Client: My target is a PABS domain-containing protein, with this sequence: MAQRKRGERRVETVASGVAELVGDPDRSSGWTLLLDGAPQSHVDLADPTYLEFEYIRRMAAAIDLTAPPGTPLRVLHLGGGALTLPRYVAATRPGSPQRVVEIDGPLVELVRKALPWDPKAKLRVRVGDAREAVTGMRDDGYDVVIVDVFAGSRTPAHLASVEFIREVARVLAPGGRLIANVADGPPLKYARSQVATIRAVLPEACLVADAAVLRGRRFGNLVVIAGRTPLPVTELSRRAAGDWFPGRVETDLDRFTSGQPAATDIDAVPSPAPPEGLFSSRPQT
My starting design is a 65-residue minibinder: SVEEAIERIAEYLLEEYGLEVAEAYYWPHNYYWKAKFKTVDGRYVKVVFYLMGDDLEIISIKINN

In silico complex, binder last:
Amino acid sequence: MAQRKRGERRVETVASGVAELVGDPDRSSGWTLLLDGAPQSHVDLADPTYLEFEYIRRMAAAIDLTAPPGTPLRVLHLGGGALTLPRYVAATRPGSPQRVVEIDGPLVELVRKALPWDPKAKLRVRVGDAREAVTGMRDDGYDVVIVDVFAGSRTPAHLASVEFIREVARVLAPGGRLIANVADGPPLKYARSQVATIRAVLPEACLVADAAVLRGRRFGNLVVIAGRTPLPVTELSRRAAGDWFPGRVETDLDRFTSGQPAATDIDAVPSPAPPEGLFSSRPQT
Amino acid sequence: SVEEAIERIAEYLLEEYGLEVAEAYYWPHNYYWKAKFKTVDGRYVKVVFYLMGDDLEIISIKINN
Repeated sequence: MAQRKRGERRVETVASGVAELVGDPDRSSGWTLLLDGAPQSHVDLADPTYLEFEYIRRMAAAIDLTAPPGTPLRVLHLGGGALTLPRYVAATRPGSPQRVVEIDGPLVELVRKALPWDPKAKLRVRVGDAREAVTGMRDDGYDVVIVDVFAGSRTPAHLASVEFIREVARVLAPGGRLIANVADGPPLKYARSQVATIRAVLPEACLVADAAVLRGRRFGNLVVIAGRTPLPVTELSRRAAGDWFPGRVETDLDRFTSGQPAATDIDAVPSPAPPEGLFSSRPQT
Repeated sequence: SVEEAIERIAEYLLEEYGLEVAEAYYWPHNYYWKAKFKTVDGRYVKVVFYLMGDDLEIISIKINN
């Protein structure tokens, strides 16, 4: 008989909706953050290097290949969730100065109380709009910028334009990397536009996603990695292919964008919502 | 339904791997589902799968010794 295991739960209303922290049935120190019933992020409090979601492992691989193992990195996280990647960086690269910008202040407070992180980590969490925050930051301040921002299920339009990407590029070091989570489904119009938009500013780019998502067969996450210097595509490909949830690296971005123009503030749109049926019924207790 | 998908996966595990399922636990996982199957001989099988309406796709299977 099929059944859902239940662990400890905490439920609070935050700016984004109803937040739930649900114990991971497979890991005693693991927690999933849900927003309005949709899984949003996962942490393991006893092992911050355990990354449950496949696209997070792909983003982490891009971070890992930015500098020699253990070397501290200056990391800006736009969007925070349960702070999965900030905890990963703090654990794998001690001494890394990190800033998180999260618009949902009550969510930040829930995560701080319920999912504490190492107080010795150089991790600062700021409540605010991602683009407003970046606009106020100094040039050349970060080695990595993570963009993982969703208002509900959708990335907002003002974070989807060349004007926004120019601000991200300005705060990146010359060898720095943008790592962006893009959610899209068939026929990948939004993702093609976002790749065109990012490439208009940061000429070295590739994608990592599972093959079905890249082929436009199902809704999923595409990780865009971009910068001003050559990307470690061979090693990214090896790591993605070797994962238990295999991914593919796409480098032929002229073909991928398929003539989609870069978006500007005038014509940028929010990312598409996931299809209705992805979360059809909840497991019984 | 997800319960129907779990039954289909259990049939697949029996047919393709000879693994007879005794119990199944499942939960949502990003845009996917995750299931942990306990076999009658005491092994565990973790499956990640995509479910959209009646469309079921097994993404990964990990069998623990």
Where does it sit?

Consultant: Its first strand pairs with the target's N-terminal strand, and a loop reaches toward target F53, Y55 and F219 to N221. Its sheet covers target W244 and F245, with salt bridges to target D26, E52 and R218. All structures and outcomes here come from computer prediction, not experiment. Swaps always refer to the binder, and each candidate is compared with the baseline, the best design so far.

Client: Should I expect A24I, Y32R and K46E to leave binding intact, or change it?

Consultant: Expect a large change for the worse. On the first strand, I24 loses alanine's backbone pairing with target Q3. R32 trades a hydrogen bond to target D210 for salt bridges with it and target E54. E46 puts an acid beside target D26, where lysine formed a salt bridge. Repulsion and lost pairing plausibly hurt, though no swap is isolated.

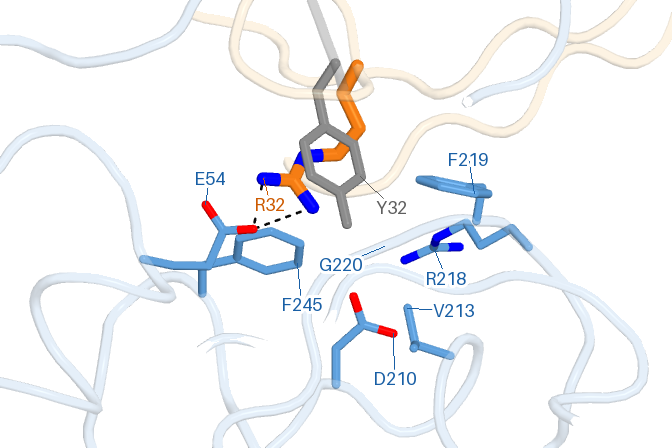
Y32R is shown near target E54, D210 and F245, with the old side chain gray, the new one orange and target residues blue. Dashes in these pictures mark polar contacts in a single prediction; the text goes by what most predictions agree on, which may be fewer bonds.

Client: Suppose someone swaps in Y25I, K36R and M52L. Is that an upgrade?

Consultant: Yes, a predicted upgrade, and the new baseline. I25 keeps target K5 but loses Q3, R36 preserves the salt bridge to target D26, and L52 keeps target P275 and L278 but loses G277. These contacts don't explain the gain.

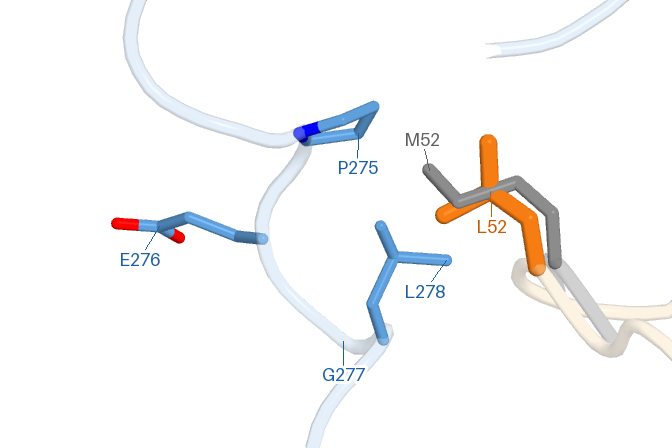
M52L is shown beside target P275 through L278.

Client: Should the H29Y candidate be considered a downgrade?

Consultant: No, the prediction is a lateral move, so the baseline stays. At the first strand's end, histidine hydrogen-bonds to target E52 and touches F53. Tyrosine bonds to the backbone of target E52 and E54 and reaches W244 and F245, without evident benefit.

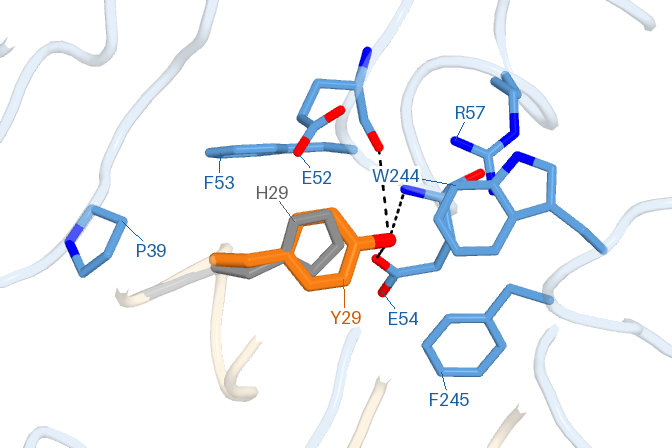
H29Y is shown with target E52, F53, E54, W244 and F245.

Client: What's the binding verdict on V48I?

Consultant: Favorable: stronger predicted binding, and it joins the baseline. On the third strand, valine rests against target W244, while isoleucine reaches F245 too. Its extra carbon probably fills out the fit against these aromatic rings.

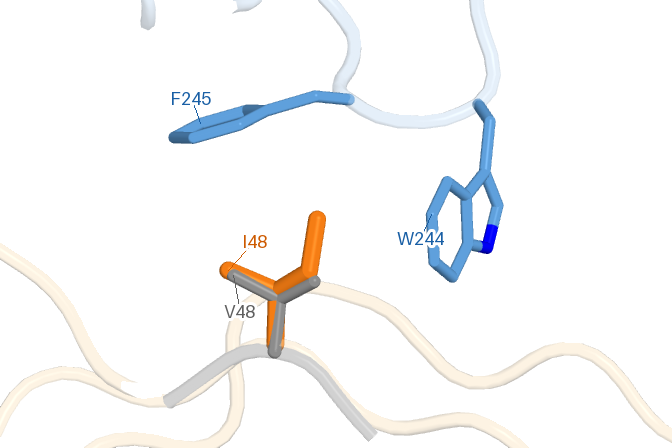
V48I is shown against target W244 and F245.

Client: Is binding lower or higher after N30T?

Consultant: Lower, as modelled. The loop's asparagine hydrogen-bonds to target E54 and N221. Threonine still touches target F53 and Y55 but makes neither bond, suggesting that the amide's reach and geometry matter.

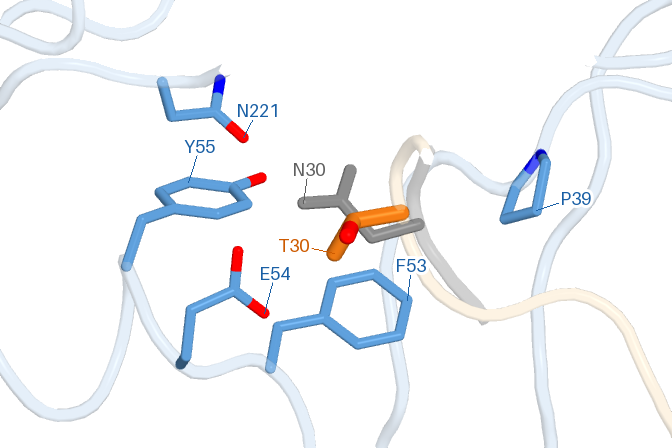
N30T is shown among target F53, E54, Y55 and N221.

Client: Should I expect H29Y, K34M and S60A to preserve binding, or change it?

Consultant: Expect a change for the better, with all three carried forward. Y29 again bonds to the backbone of target E52 and E54. M34 gives up lysine's salt bridge to target E52 but stays against W244, and A60 extends serine's contact from target W244 to F245. H29Y alone made no difference earlier, so a more nonpolar face over those rings may be what helps.

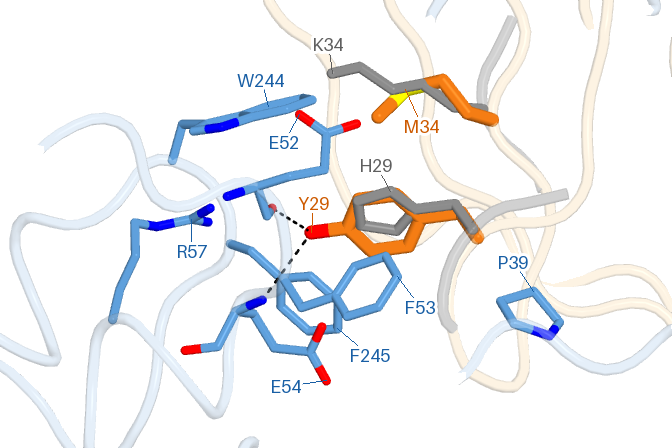
H29Y and K34M are shown with target E52, F53, E54, W244 and F245.

Client: Would swapping in S1G, P28E and I61V be an upgrade?

Consultant: No, a predicted downgrade. Position 1 has no lasting contact either way, and position 61 only grazes target W244. P28 nestles among target R4, P39 and F279, whereas glutamate keeps only P39 and adds a salt bridge to target R6. The binder shifts and loses strand pairing at A24, perhaps for want of proline's rigid ring.

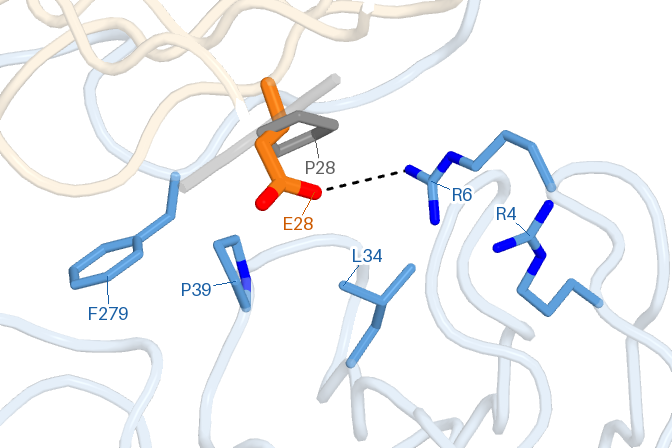
P28E is shown with target R4, R6, P39 and F279.

Client: Do Y29F, Y31M and E57D amount to a downgrade?

Consultant: No, essentially a lateral move in the prediction. F29 loses tyrosine's hydrogen bonds but stays against target E52 and F53. M31 keeps target F219, G220 and L278 while losing N221 and P274, and D57 retains the salt bridge to target R218. Nonpolar bulk may suffice at 29 and 31.

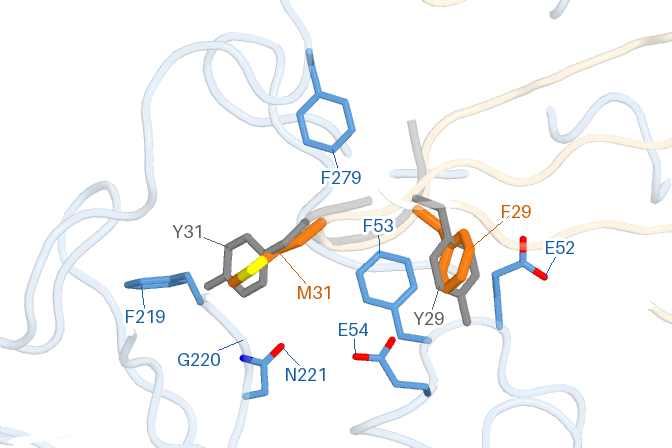
Y31M and Y29F are shown with target E52, F53, F219 and G220.

Client: What's the verdict on I61V alone?

Consultant: Indifferent: no real change in predicted binding. Either side chain on the fourth strand only brushes target W244, so a carbon less probably costs little.

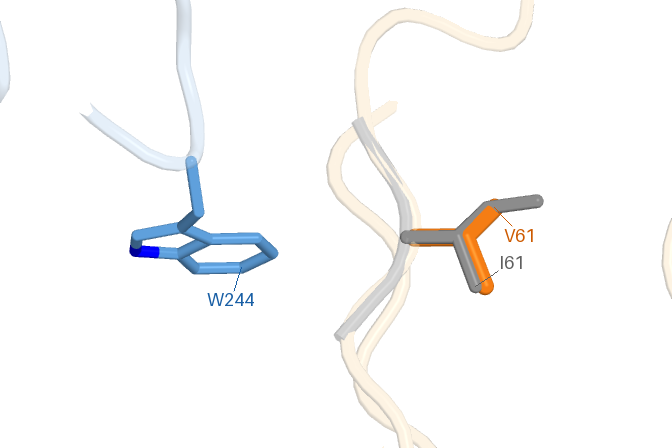
I61V is shown near target W244.

Client: Is binding lower or higher with E3K, N30T and I48A?

Consultant: Lower, by prediction. In the helix, K3 gains a backbone hydrogen bond to target Q3, where glutamate hardly made contact. T30 again loses the bonds to target E54 and N221, and now F53 contact too. A48 keeps target F245 but loses W244. N30T already hurts alone, and shrinking position 48 may add to that.

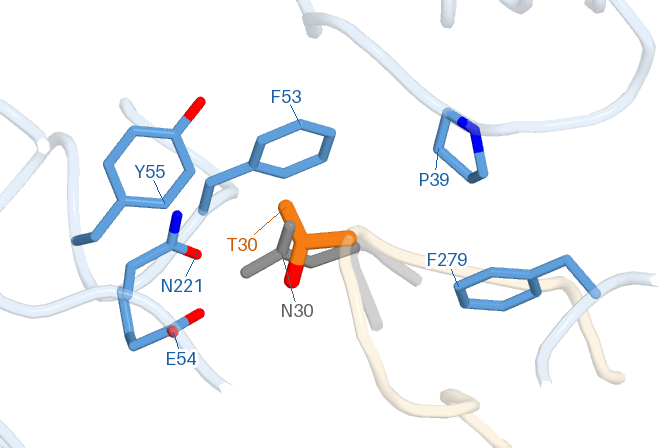
N30T is shown with target F53, E54, Y55 and N221.

Client: Should I expect Y31E, Y32E and R36Y to leave binding intact?

Consultant: No, expect it to be far worse, with no reliable placement of the binder and so no new contacts to read. The swaps remove Y31's fit against target F219 and L278, Y32's contact with target F245 and hydrogen bond to R218, and R36's salt bridge to target D26. Acids plausibly suit those nonpolar surfaces poorly.

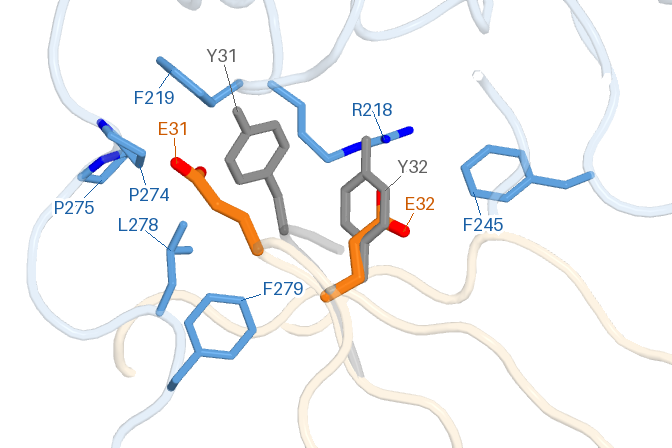
Y31E and Y32E, laid onto the earlier design's pose, are shown with target R218, F219, F245 and L278.

Client: Suppose someone swaps in E3D. An upgrade?

Consultant: No, the prediction is more of a wash. Glutamate skims target A2 and S281, and aspartate only A2, so this helix position seems peripheral.

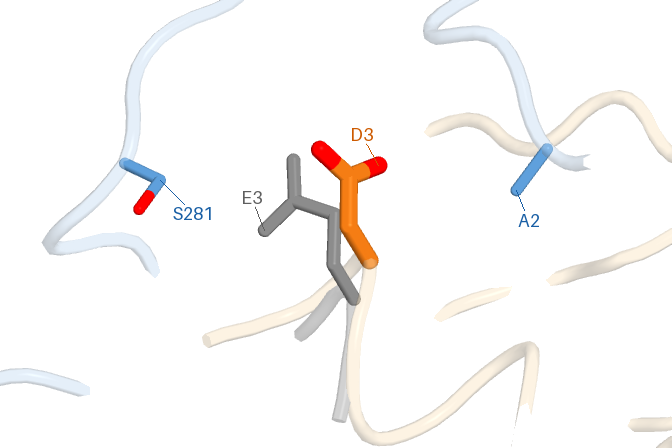
E3D is shown near target A2 and S281.

Client: Should N30G, Y31N and I61V count as a downgrade?

Consultant: Yes, a predicted downgrade. G30 has no side chain to bond with target E54 and N221. N31 hydrogen-bonds to target N221 and keeps F219, but loses G220, P274 and L278. V61 still skims target W244 and is neutral alone, which points to the loop swaps.

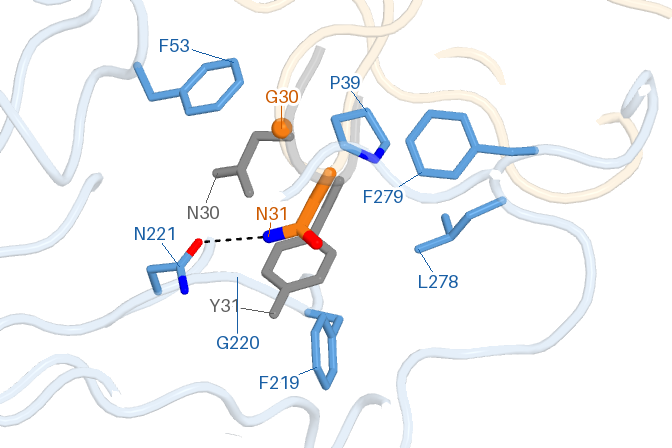
Y31N and N30G are shown with target F53, F219, N221 and L278.

Client: What's the verdict on L51V?

Consultant: Indifferent, with predicted binding about the same. Leucine on the third strand only grazes target G277 and L278, and valine only L278, so there seems little to lose.

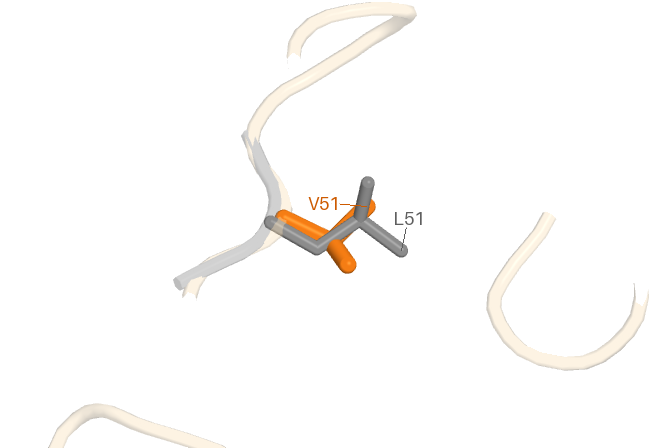
L51V is shown with no target residue close enough to be drawn.

Client: Is binding lower or higher after P28V, N30Y and Y32Q?

Consultant: Much lower, as modelled. V28 keeps target P39 and F279 but loses R4. Y30 abandons asparagine's hydrogen bonds and lies against target A38 and P39. Q32 stays on target F245 but bonds to E54 instead of R218. The binder shifts and A24 loses its strand pairing. Tyrosine may be too bulky at 30, though the blame can't be divided.

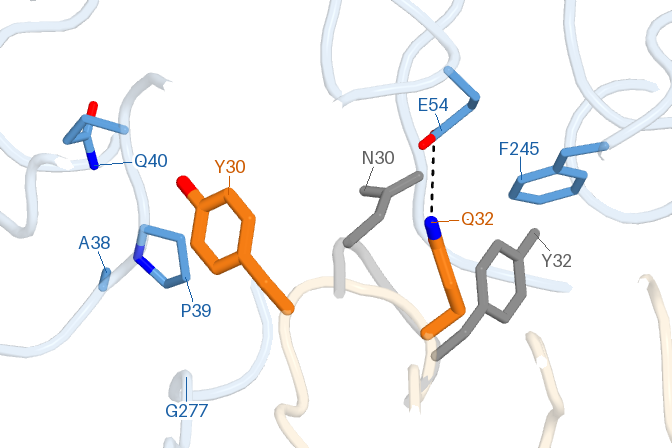
N30Y and Y32Q, with the old binder laid onto the new pose, are shown near target A38, P39, E54 and F245.

Client: Should I expect S1G alone to leave binding intact, or change it?

Consultant: Expect it to stay intact. Serine has no lasting contact, and glycine just brushes target S281. With I61V also neutral alone, P28E becomes the likely cause of their combined loss.

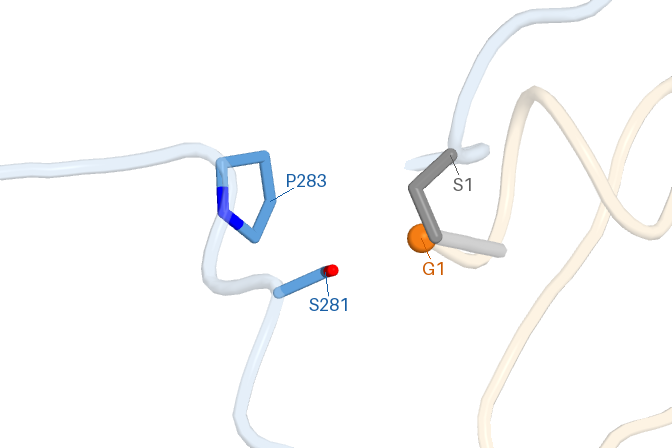
S1G is shown near target S281 and P283.

Client: Would A22V, I59V and I61L be an upgrade?

Consultant: No, a wash in the prediction. V22 loses a faint contact with target M1, V59 keeps target F245 but loses R218, and L61 still only grazes target W244. Some first-strand pairing goes too, so losing part of it isn't always costly.

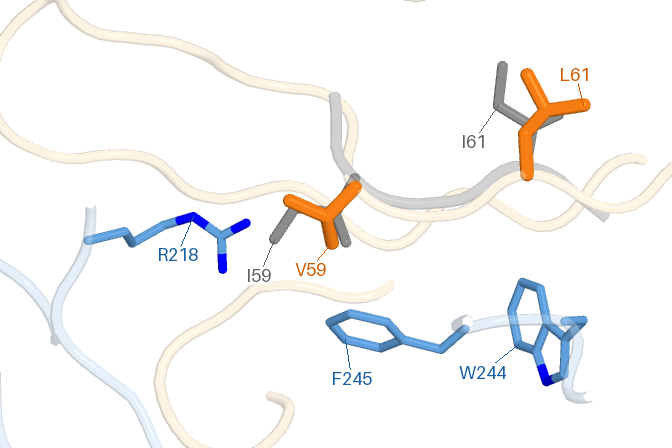
I59V and I61L are shown with target R218, W244 and F245.

Client: Which design comes out best overall?

Consultant: The baseline carrying Y25I, H29Y, K34M, K36R, V48I, M52L and S60A. Its predicted binding is far better than the start's, and its interface is modelled with confidence.
Its sequence is: SVEEAIERIAEYLLEEYGLEVAEAIYWPYNYYWMARFKTVDGRYVKVIFYLLGDDLEIIAIKINN

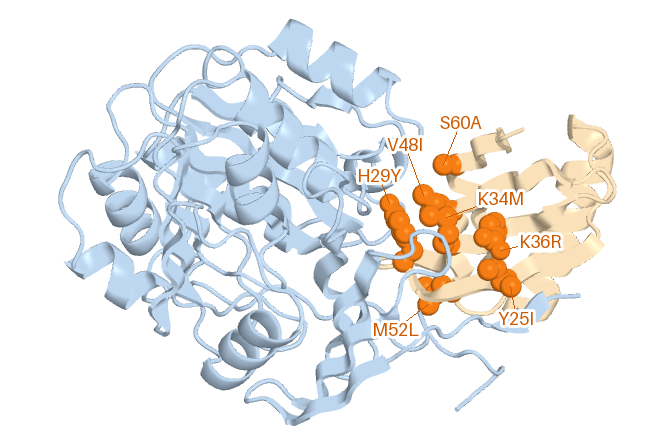
The whole final complex is shown with the target pale blue, the binder pale orange and side chains that differ from the start as orange spheres.

Client: So what does this target want from a binder?

Consultant: The predictions favor nonpolar cover over target W244 and F245, from binder I48, M34 and A60, with isoleucine over valine at 48 the clearest single gain. They favor asparagine at binder 30, bonding to target E54 and N221, and proline at 28, beside a strand paired with the target's N-terminus.

On evidence from combined swaps, they also favor an aromatic ring at binder 29, a large hydrophobic side chain at 31 against target F219 and L278, and tyrosine at 32. Positive residues at binder 36 and 46 suit target D26, and an acid at 57 suits target R218. Binder positions 1, 3, 51 and 61 tolerate the conservative swaps tried.

The predictions argue against replacing N30, putting acids at 28 or 46, or making 31 and 32 charged or small and polar. New salt bridges don't guarantee a gain, as the candidates carrying R32 and E28 show.